Reshaping a minibinder against a Spirochaetota metallophosphoesterase

A lone proline interrupts a leucine-rich helical stretch of this target, a metallophosphoesterase from Spirochaetota. We follow a 94-residue minibinder as swaps are tried on the parent, meaning the best design so far. All structures and binding outcomes here are computed predictions, and none comes from an assay.

Target sequence: MKTLKILCVADEVDLLVYSSSIRERFGDIDLILSAGDLPGEYLGFIASMLNRPMISVAGNHDPDDRASGNWISGGLSIENMQERDRTGLGRLSFGIRKEAGISVLGIPGSMLYNGGVNQYSDASMKLKLLLLAPLLLARRLLKGRGVDIILAHAPPRGIHDAGDRCHQGFTAFNWLIHLAAPSYFVHGHIHVYDSRQARQEKYGETAIVNVYGHRVLTMELGK

Starting binder: DDDFDFDFDAFTEELEEAFAPEIDSLEKLINLLAKILQAAASGDEEEADKAMKKFKKQMRAGEKKGSNGSGAYKRLLKAIRRLFRFIERFMRRR

Structure prediction before any mutation:
Amino acid sequence: MKTLKILCVADEVDLLVYSSSIRERFGDIDLILSAGDLPGEYLGFIASMLNRPMISVAGNHDPDDRASGNWISGGLSIENMQERDRTGLGRLSFGIRKEAGISVLGIPGSMLYNGGVNQYSDASMKLKLLLLAPLLLARRLLKGRGVDIILAHAPPRGIHDAGDRCHQGFTAFNWLIHLAAPSYFVHGHIHVYDSRQARQEKYGETAIVNVYGHRVLTMELGK
Amino acid sequence: DDDFDFDFDAFTEELEEAFAPEIDSLEKLINLLAKILQAAASGDEEEADKAMKKFKKQMRAGEKKGSNGSGAYKRLLKAIRRLFRFIERFMRRR
Repeated sequence: MKTLKILCVADEVDLLVYSSSIRERFGDIDLILSAGDLPGEYLGFIASMLNRPMISVAGNHDPDDRASGNWISGGLSIENMQERDRTGLGRLSFGIRKEAGISVLGIPGSMLYNGGVNQYSDASMKLKLLLLAPLLLARRLLKGRGVDIILAHAPPRGIHDAGDRCHQGFTAFNWLIHLAAPSYFVHGHIHVYDSRQARQEKYGETAIVNVYGHRVLTMELGK
Repeated sequence: DDDFDFDFDAFTEELEEAFAPEIDSLEKLINLLAKILQAAASGDEEEADKAMKKFKKQMRAGEKKGSNGSGAYKRLLKAIRRLFRFIERFMRRR
């Protein structure tokens, strides 16, 4: 059994990460995950300084990845994932990628509130995830889990979400977690300014984690 | 014509509005497949067989509802049926 460390970032540049001390503080990181709404310069700094794999998803304030075309047909192949990763930031959009022995499903965007880019209704999110469901179930049969981590920008409904339209979570994610049985559901989007606000909740066997700013997770390979 | 501009969000909204019962049927089938896998993983063969019988019943109902349904619905049903047959065969060969 090998313990891996995962640096997760989201939403705001974190000065503990964006620092000349990043190698000393985070030198033992195996995988970097970005849940979106972060500047490319910041992500580039992290990637170059740590020299570890990075996977990211777009938030509602990030550029529109859908402009690249056939996201559904392309999100399930390595060639199409590489084509979508033109930014060098490991960008995923309704796709699965394996890095450092960890499989990650990337889901961009927030709840629809003004018709902007990377925004979805709860129903449209469910439909997109239904198209992935046969693949996730096949992976669960063959590998024990649909994926190890779900990386999303927005939270599930009723867990770490807020009441306004922009920050309301997706019920499709609560369903997806039961379907894919990941170890972690990692999200941002919901800013945490009060240390008393919960950042992690258990949902079945899955830990749902708000990684606003930064957070380090551990994972045991072989489970 | 290889240049295809597709408004996925408008298409998705139109499909959801027109075919809500089909989406509900697909979700029920997926949930039954997940129950089969969960029961099999826990070694509960009786529960797995029960869930497989429920899947077959729901699949017939889903095919009946979708006889006039969209091509996307019919393709997803076919993929779900193929996955079920693979699971059923896989479980019997273990």

1. The first swaps are L15F and E16K in binder helix 1 and I23A in helix 2. The starting design has no reliable pose, so the old residues have no assignable partners. The binder bearing these swaps is predicted to stick less well than the parent. It also lacks a settled pose, which leaves the decline unexplained.

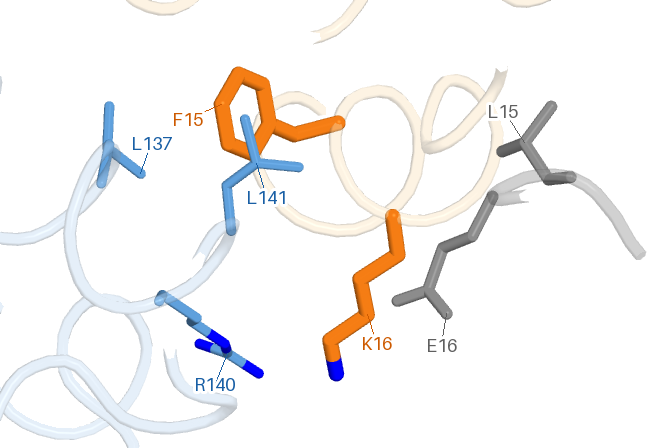
E16K and L15F near target Leu137, Arg140 and Leu141, with the old binder laid onto the new pose; in all close-ups old side chains are gray, new ones orange and target residues blue. Throughout, dashed lines are the polar contacts of just the one model drawn; the discussion ignores those that don't recur across predictions.

2. Again from the unplaced starting design, we try E16D in helix 1, Q38P in helix 2 and F86W in helix 4. Predicted binding worsens, and no clear pose emerges. Proline may disturb helix 2, but its effect cannot be separated from the other two.

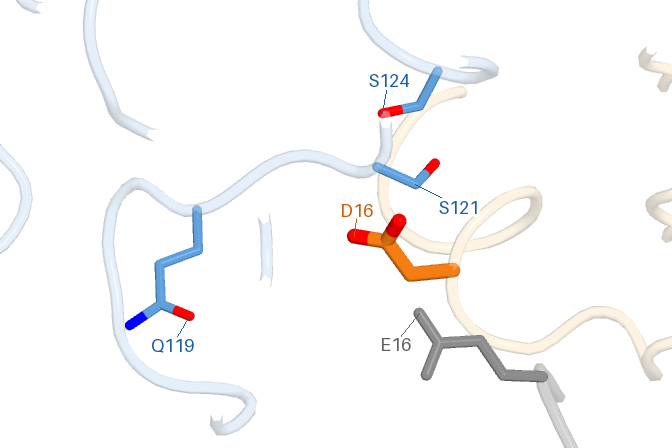
E16D near target Gln119, Ser121 and Ser124, with the old binder laid onto the new pose.

3. D9Q removes a charge from helix 1, and N31W puts a large ring on helix 2. Neither old residue has a known partner. With both applied, binding is expected to be reduced. The placement remains uncertain, so contacts offer no reason.

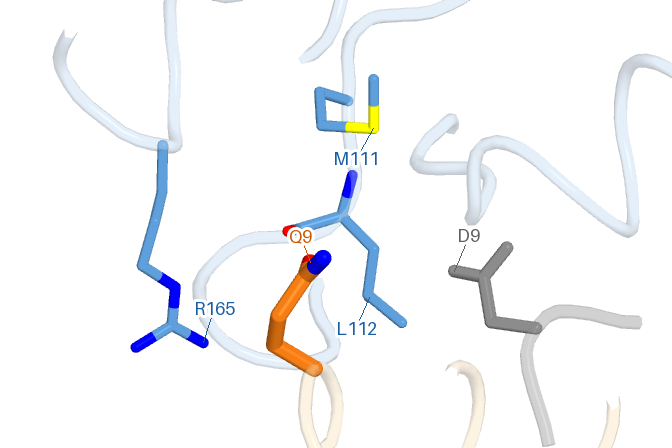
D9Q near target Met111, Leu112 and Arg165, with the old binder laid onto the new pose.

4. A34L lengthens a small helix 2 side chain, still with no assignable contacts. The predicted result is a large improvement, and this design becomes the parent. The binder now has a credible pose, with its Leu34 against target Leu137, Arg140, His178 and Leu179. Leucine probably reaches a largely nonpolar patch that alanine is too short to cover.

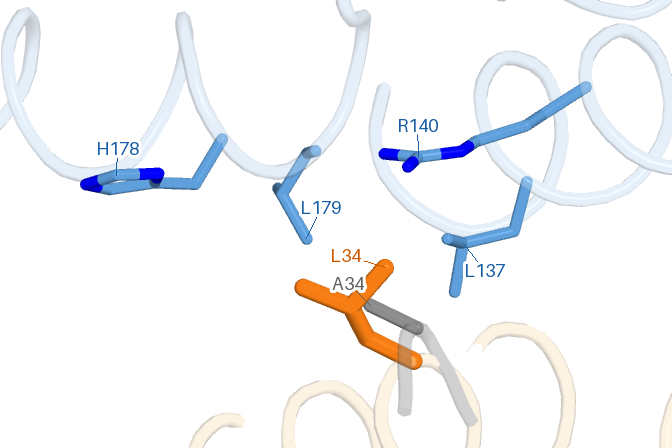
A34L with target Leu137, Arg140, His178 and Leu179.

5. Next come D3Q, F8L and L34F. Binder Asp3, in the opening loop, hydrogen-bonds to the backbone of target Lys98. Phe8 in helix 1 rests on target Phe94, Lys128, Leu131 and Leu132, and Leu34 covers the patch just described. With these swaps in place, predicted binding falls sharply, and the pose becomes unreliable. A rigid ring may fit poorly at 34, or the smaller residue at 8 may give up needed packing.

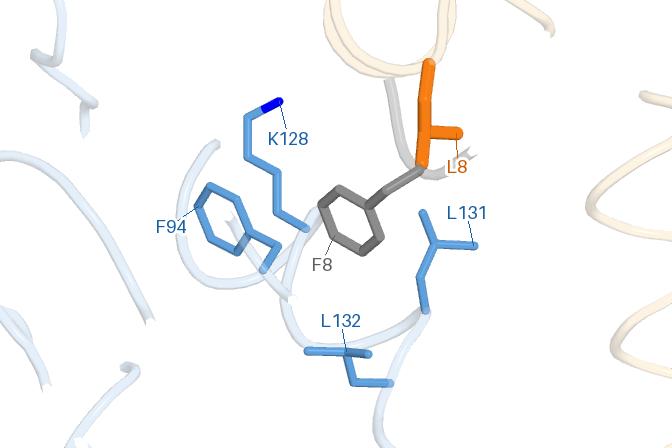
F8L with target Phe94, Lys128, Leu131 and Leu132, the variant laid onto the earlier pose.

6. L83I moves the branch point of a helix 4 side chain that touches target Pro134, Leu137 and Ala138. This binder is predicted to hold less well than the parent. Ile83 keeps Pro134 and Leu137 but loses Ala138. Binder Ile30 also loses Pro134 and Leu137, and Asn31 its hydrogen bond to target Trp175, although Ile23 and Glu27 gain contacts. Branching next to the backbone probably unsettles the packing around the proline.

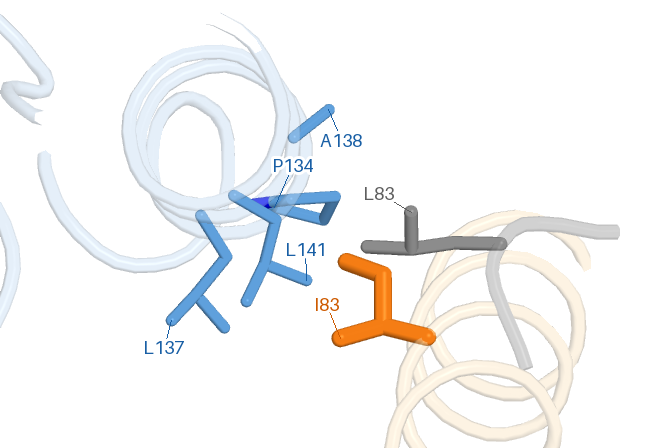
L83I with target Pro134, Leu137, Ala138 and Leu141.

7. L15R replaces a helix 1 leucine that leans on target Leu127. Modelled binding worsens greatly. Arg15 finds no lasting partner on the target. The likely cause is that a long, charged side chain cannot stand in for a snug leucine-to-leucine contact.

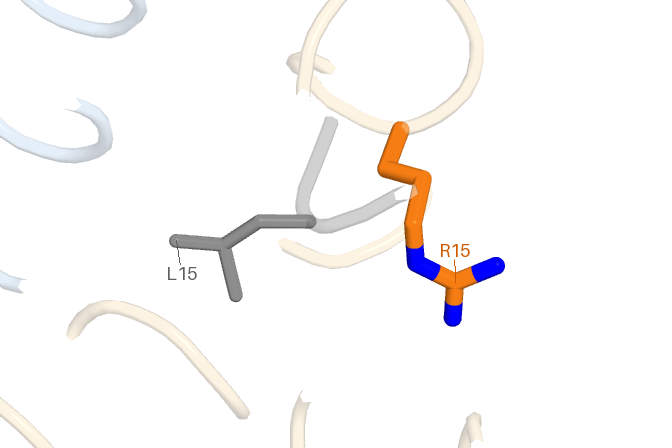
L15R, with the old binder laid onto the new pose and no target residue close enough to draw.

8. D9R reverses the charge of binder Asp9, which forms a salt bridge with target Arg66. I30L reshapes a helix 2 residue nestled among target Ala133, Pro134, Leu137, Trp175 and Leu179. With both applied, binding is expected to be much reduced. No dependable pose remains. Repulsion between arginines and a poorer fit at 30 are both plausible, and this step cannot tell them apart.

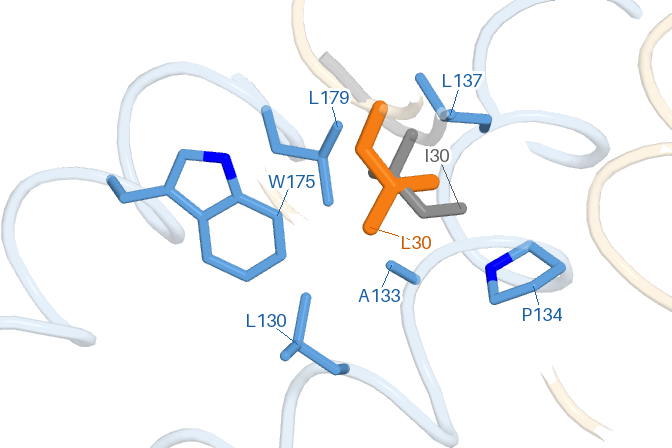
I30L with target Leu130, Ala133, Pro134, Leu137, Trp175 and Leu179.

9. E13Q in helix 1 and A41R in helix 2 change residues with no regular target contact. The computed verdict is an improvement, and both are carried forward. Gln13 still has no partner, and Arg41 lies near the like charge of target Arg140, so their own contacts do not explain the gain. It may arise elsewhere: binder Asp9 gains a salt bridge with target Lys128, and Thr12 now meets Leu127.

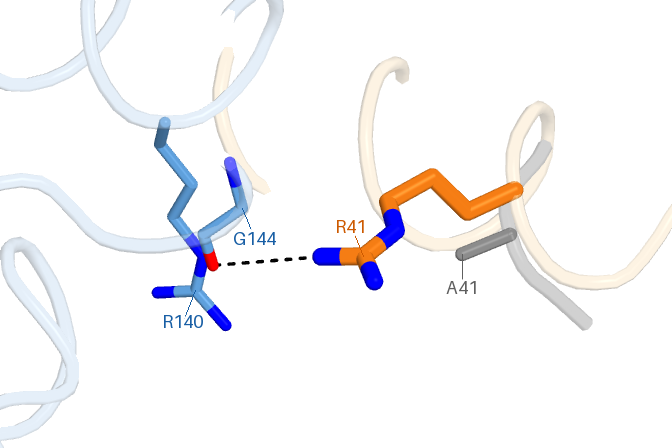
A41R with target Arg140 and Gly144.

10. This step combines F4P, T12H and E27F. Binder Phe4, in the opening loop, has no stable contact. Thr12 lies against target Leu127 and Lys128, and Glu27 in helix 2 forms a salt bridge with Lys126. With these in place, predicted binding rises, giving a new parent. Pro4 and His12 make no consistent contact, while Phe27 covers target Lys126, Leu130 and Trp175. The pose shifts: binder Phe6 reaches target Asn174 and Trp175, and Phe11 reaches Lys126, while Phe8 leaves Lys128 and Leu131 and Asp9 loses its bridge to Lys128. Nonpolar burial at 27 may outweigh the lost charge pairs, though that swap is not tested alone.

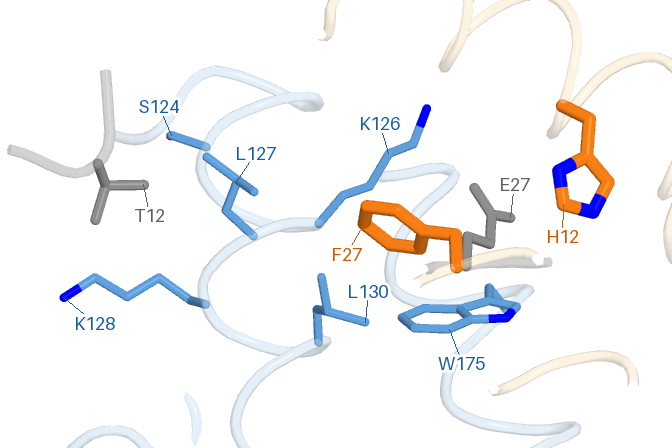
E27F and T12H with target Ser124, Lys126, Leu127, Lys128, Leu130 and Trp175.

11. L34W enlarges the residue now touching target Leu137 and His178. L76S puts a small polar group in helix 4, where leucine meets target Leu130 and Pro134. The resulting binder is predicted to stick far less well than the parent. It has no trustworthy pose. Tryptophan may crowd its site, and serine may leave a greasy surface uncovered.

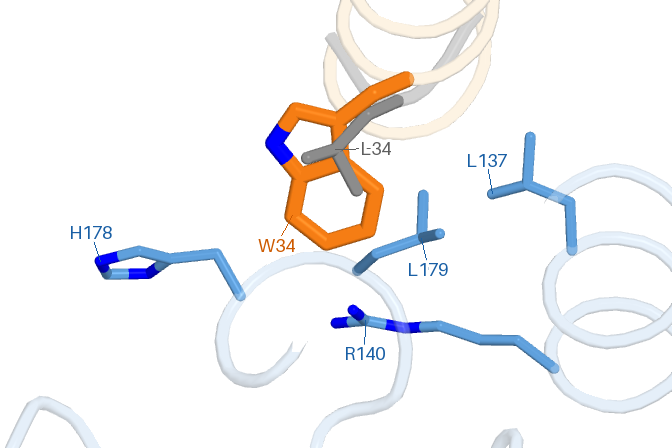
L34W with target Leu137, Arg140, His178 and Leu179.

12. L34Q and L37P replace two helix 2 leucines, the first against target Leu137 and His178, the second against Leu141. Computed binding worsens markedly. Gln34 touches Leu137 and Leu179, and Pro37 still reaches Leu141, but the pose moves. Binder Phe6 loses target Asn174 and Trp175 and Phe11 loses Lys126, while Glu16 gains Ala123. An amide probably suits these leucines poorly, and proline may bend the helix.

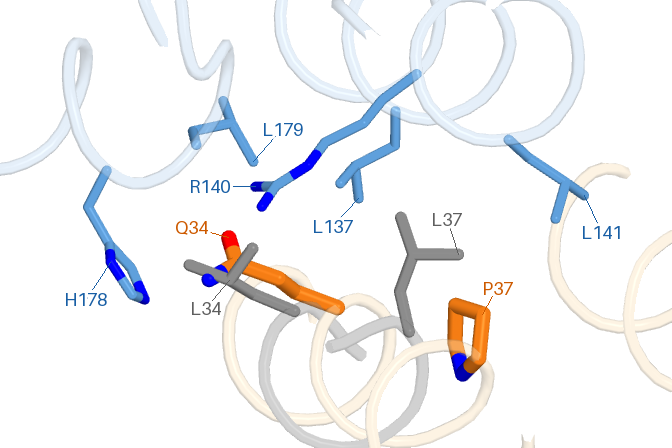
L34Q and L37P with target Leu137, Arg140, Leu141, His178 and Leu179.

13. D3Q and F8L return, this time with Leu34 retained. In the present parent, Asp3 only grazes target His178, and Phe8 has no persistent contact. With the pair applied, binding is expected to be enhanced, and both swaps are kept. Gln3 brushes target His178 and Gly204 and Leu8 has no steady partner, so contacts say little about why. The result casts suspicion on L34F in step 5, but does not settle it, because Phe8 was then part of the interface.

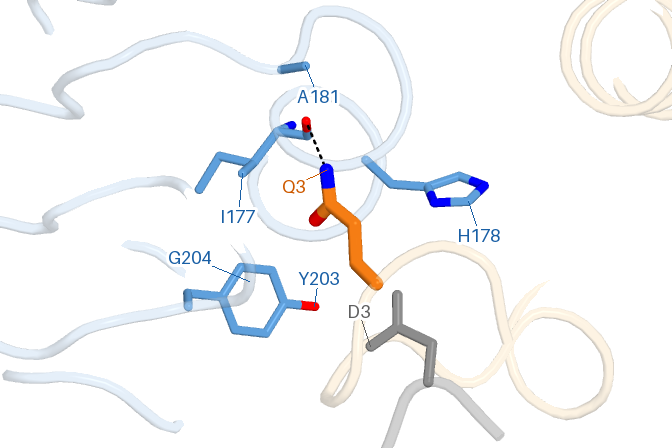
D3Q near target Ile177, His178, Ala181, Tyr203 and Gly204, with the old binder laid onto the new pose.

14. F6L shrinks a loop residue that sits on target Asn174, Trp175 and His178. N31L removes the helix 2 amide that hydrogen-bonds to Trp175. The prediction is a large impairment. The binder can no longer be placed with confidence. Both swaps alter contacts with the same tryptophan, so losing the ring, the hydrogen bond or both could be responsible.

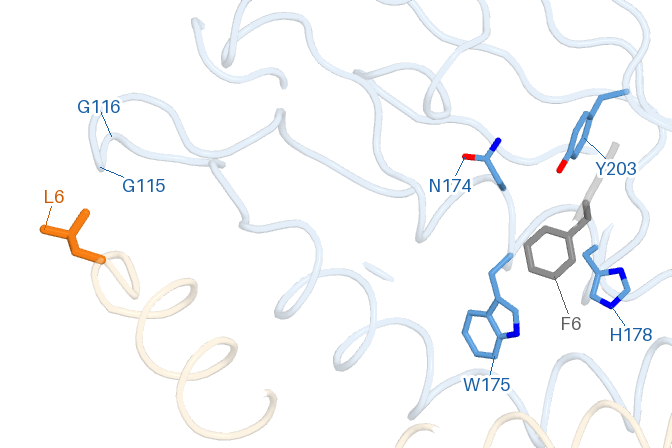
F6L with target Gly115, Gly116, Asn174, Trp175, His178 and Tyr203, the variant laid onto the earlier pose.

15. Here the swaps are D2F, F11M and F90W. Binder Asp2, in the opening loop, has no fixed partner. Phe11 in helix 1 contacts target Lys126 and Trp175, and Phe90 in helix 4 contacts Leu141. With all three in place, predicted binding rises, and they are carried forward. Phe2 settles on target Pro134 and Ala138, Met11 moves to Leu131, and Trp90 keeps Leu141. The pose shifts too: binder Phe6 trades target Asn174, Trp175 and His178 for Leu131, and Leu8 gains Leu131 and Leu132. Fuller coverage of the leucine-rich helix is a likely reason, with the credit undivided.

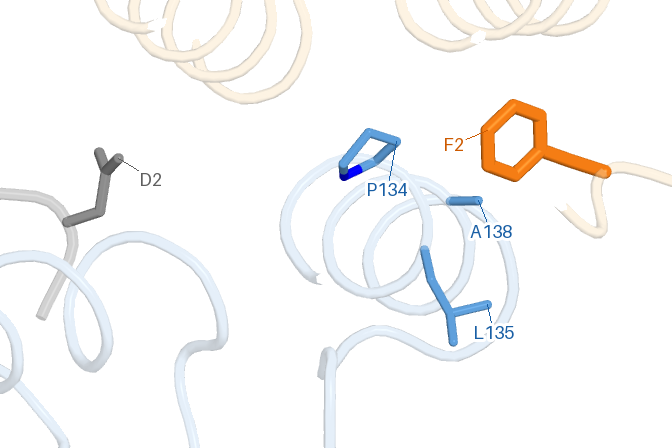
D2F with target Pro134, Leu135 and Ala138.

The design from step 15 is the best overall. It has a confidently modelled interface and is predicted to bind far better than the start.

Final binder: DFQPDFDLDAMHQELEEAFAPEIDSLFKLINLLLKILQAARSGDEEEADKAMKKFKKQMRAGEKKGSNGSGAYKRLLKAIRRLFRFIERWMRRR

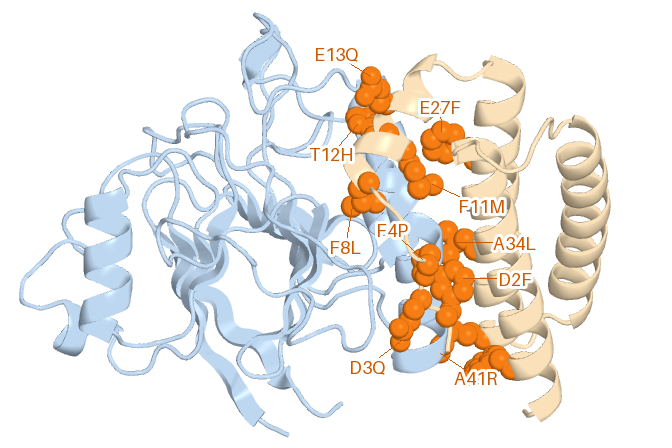
The whole final complex, with the target pale blue, the binder pale orange and side chains that differ from the start as orange spheres.

The predictions favor broad nonpolar coverage of the target helix from Leu127 to Leu142. Binder Ile30, Leu76, Ala79, Leu83 and Phe2 surround target Pro134, and Ile30, Leu33, Leu34 and Leu83 cover Leu137. Binder Leu37, Phe86 and Trp90 meet target Leu141, while Phe6, Leu8, Met11 and Leu15 gather on Leu131. Single swaps give the firmest guidance: leucine is preferred to alanine at 34, to isoleucine at 83 and to arginine at 15.

Evidence for the rim comes from combined swaps and modelled contacts. It favors an aromatic ring at binder position 27 and a hydrogen-bonding amide at 31, both facing target Trp175. It also favors an acid at 9 for target Lys128, and polar side chains at 12 and 16 for Ser124. The changes to avoid, though mostly tested in company, are rings or polar groups at 34, proline within helix 2, and charged or small polar residues in place of the interface leucines.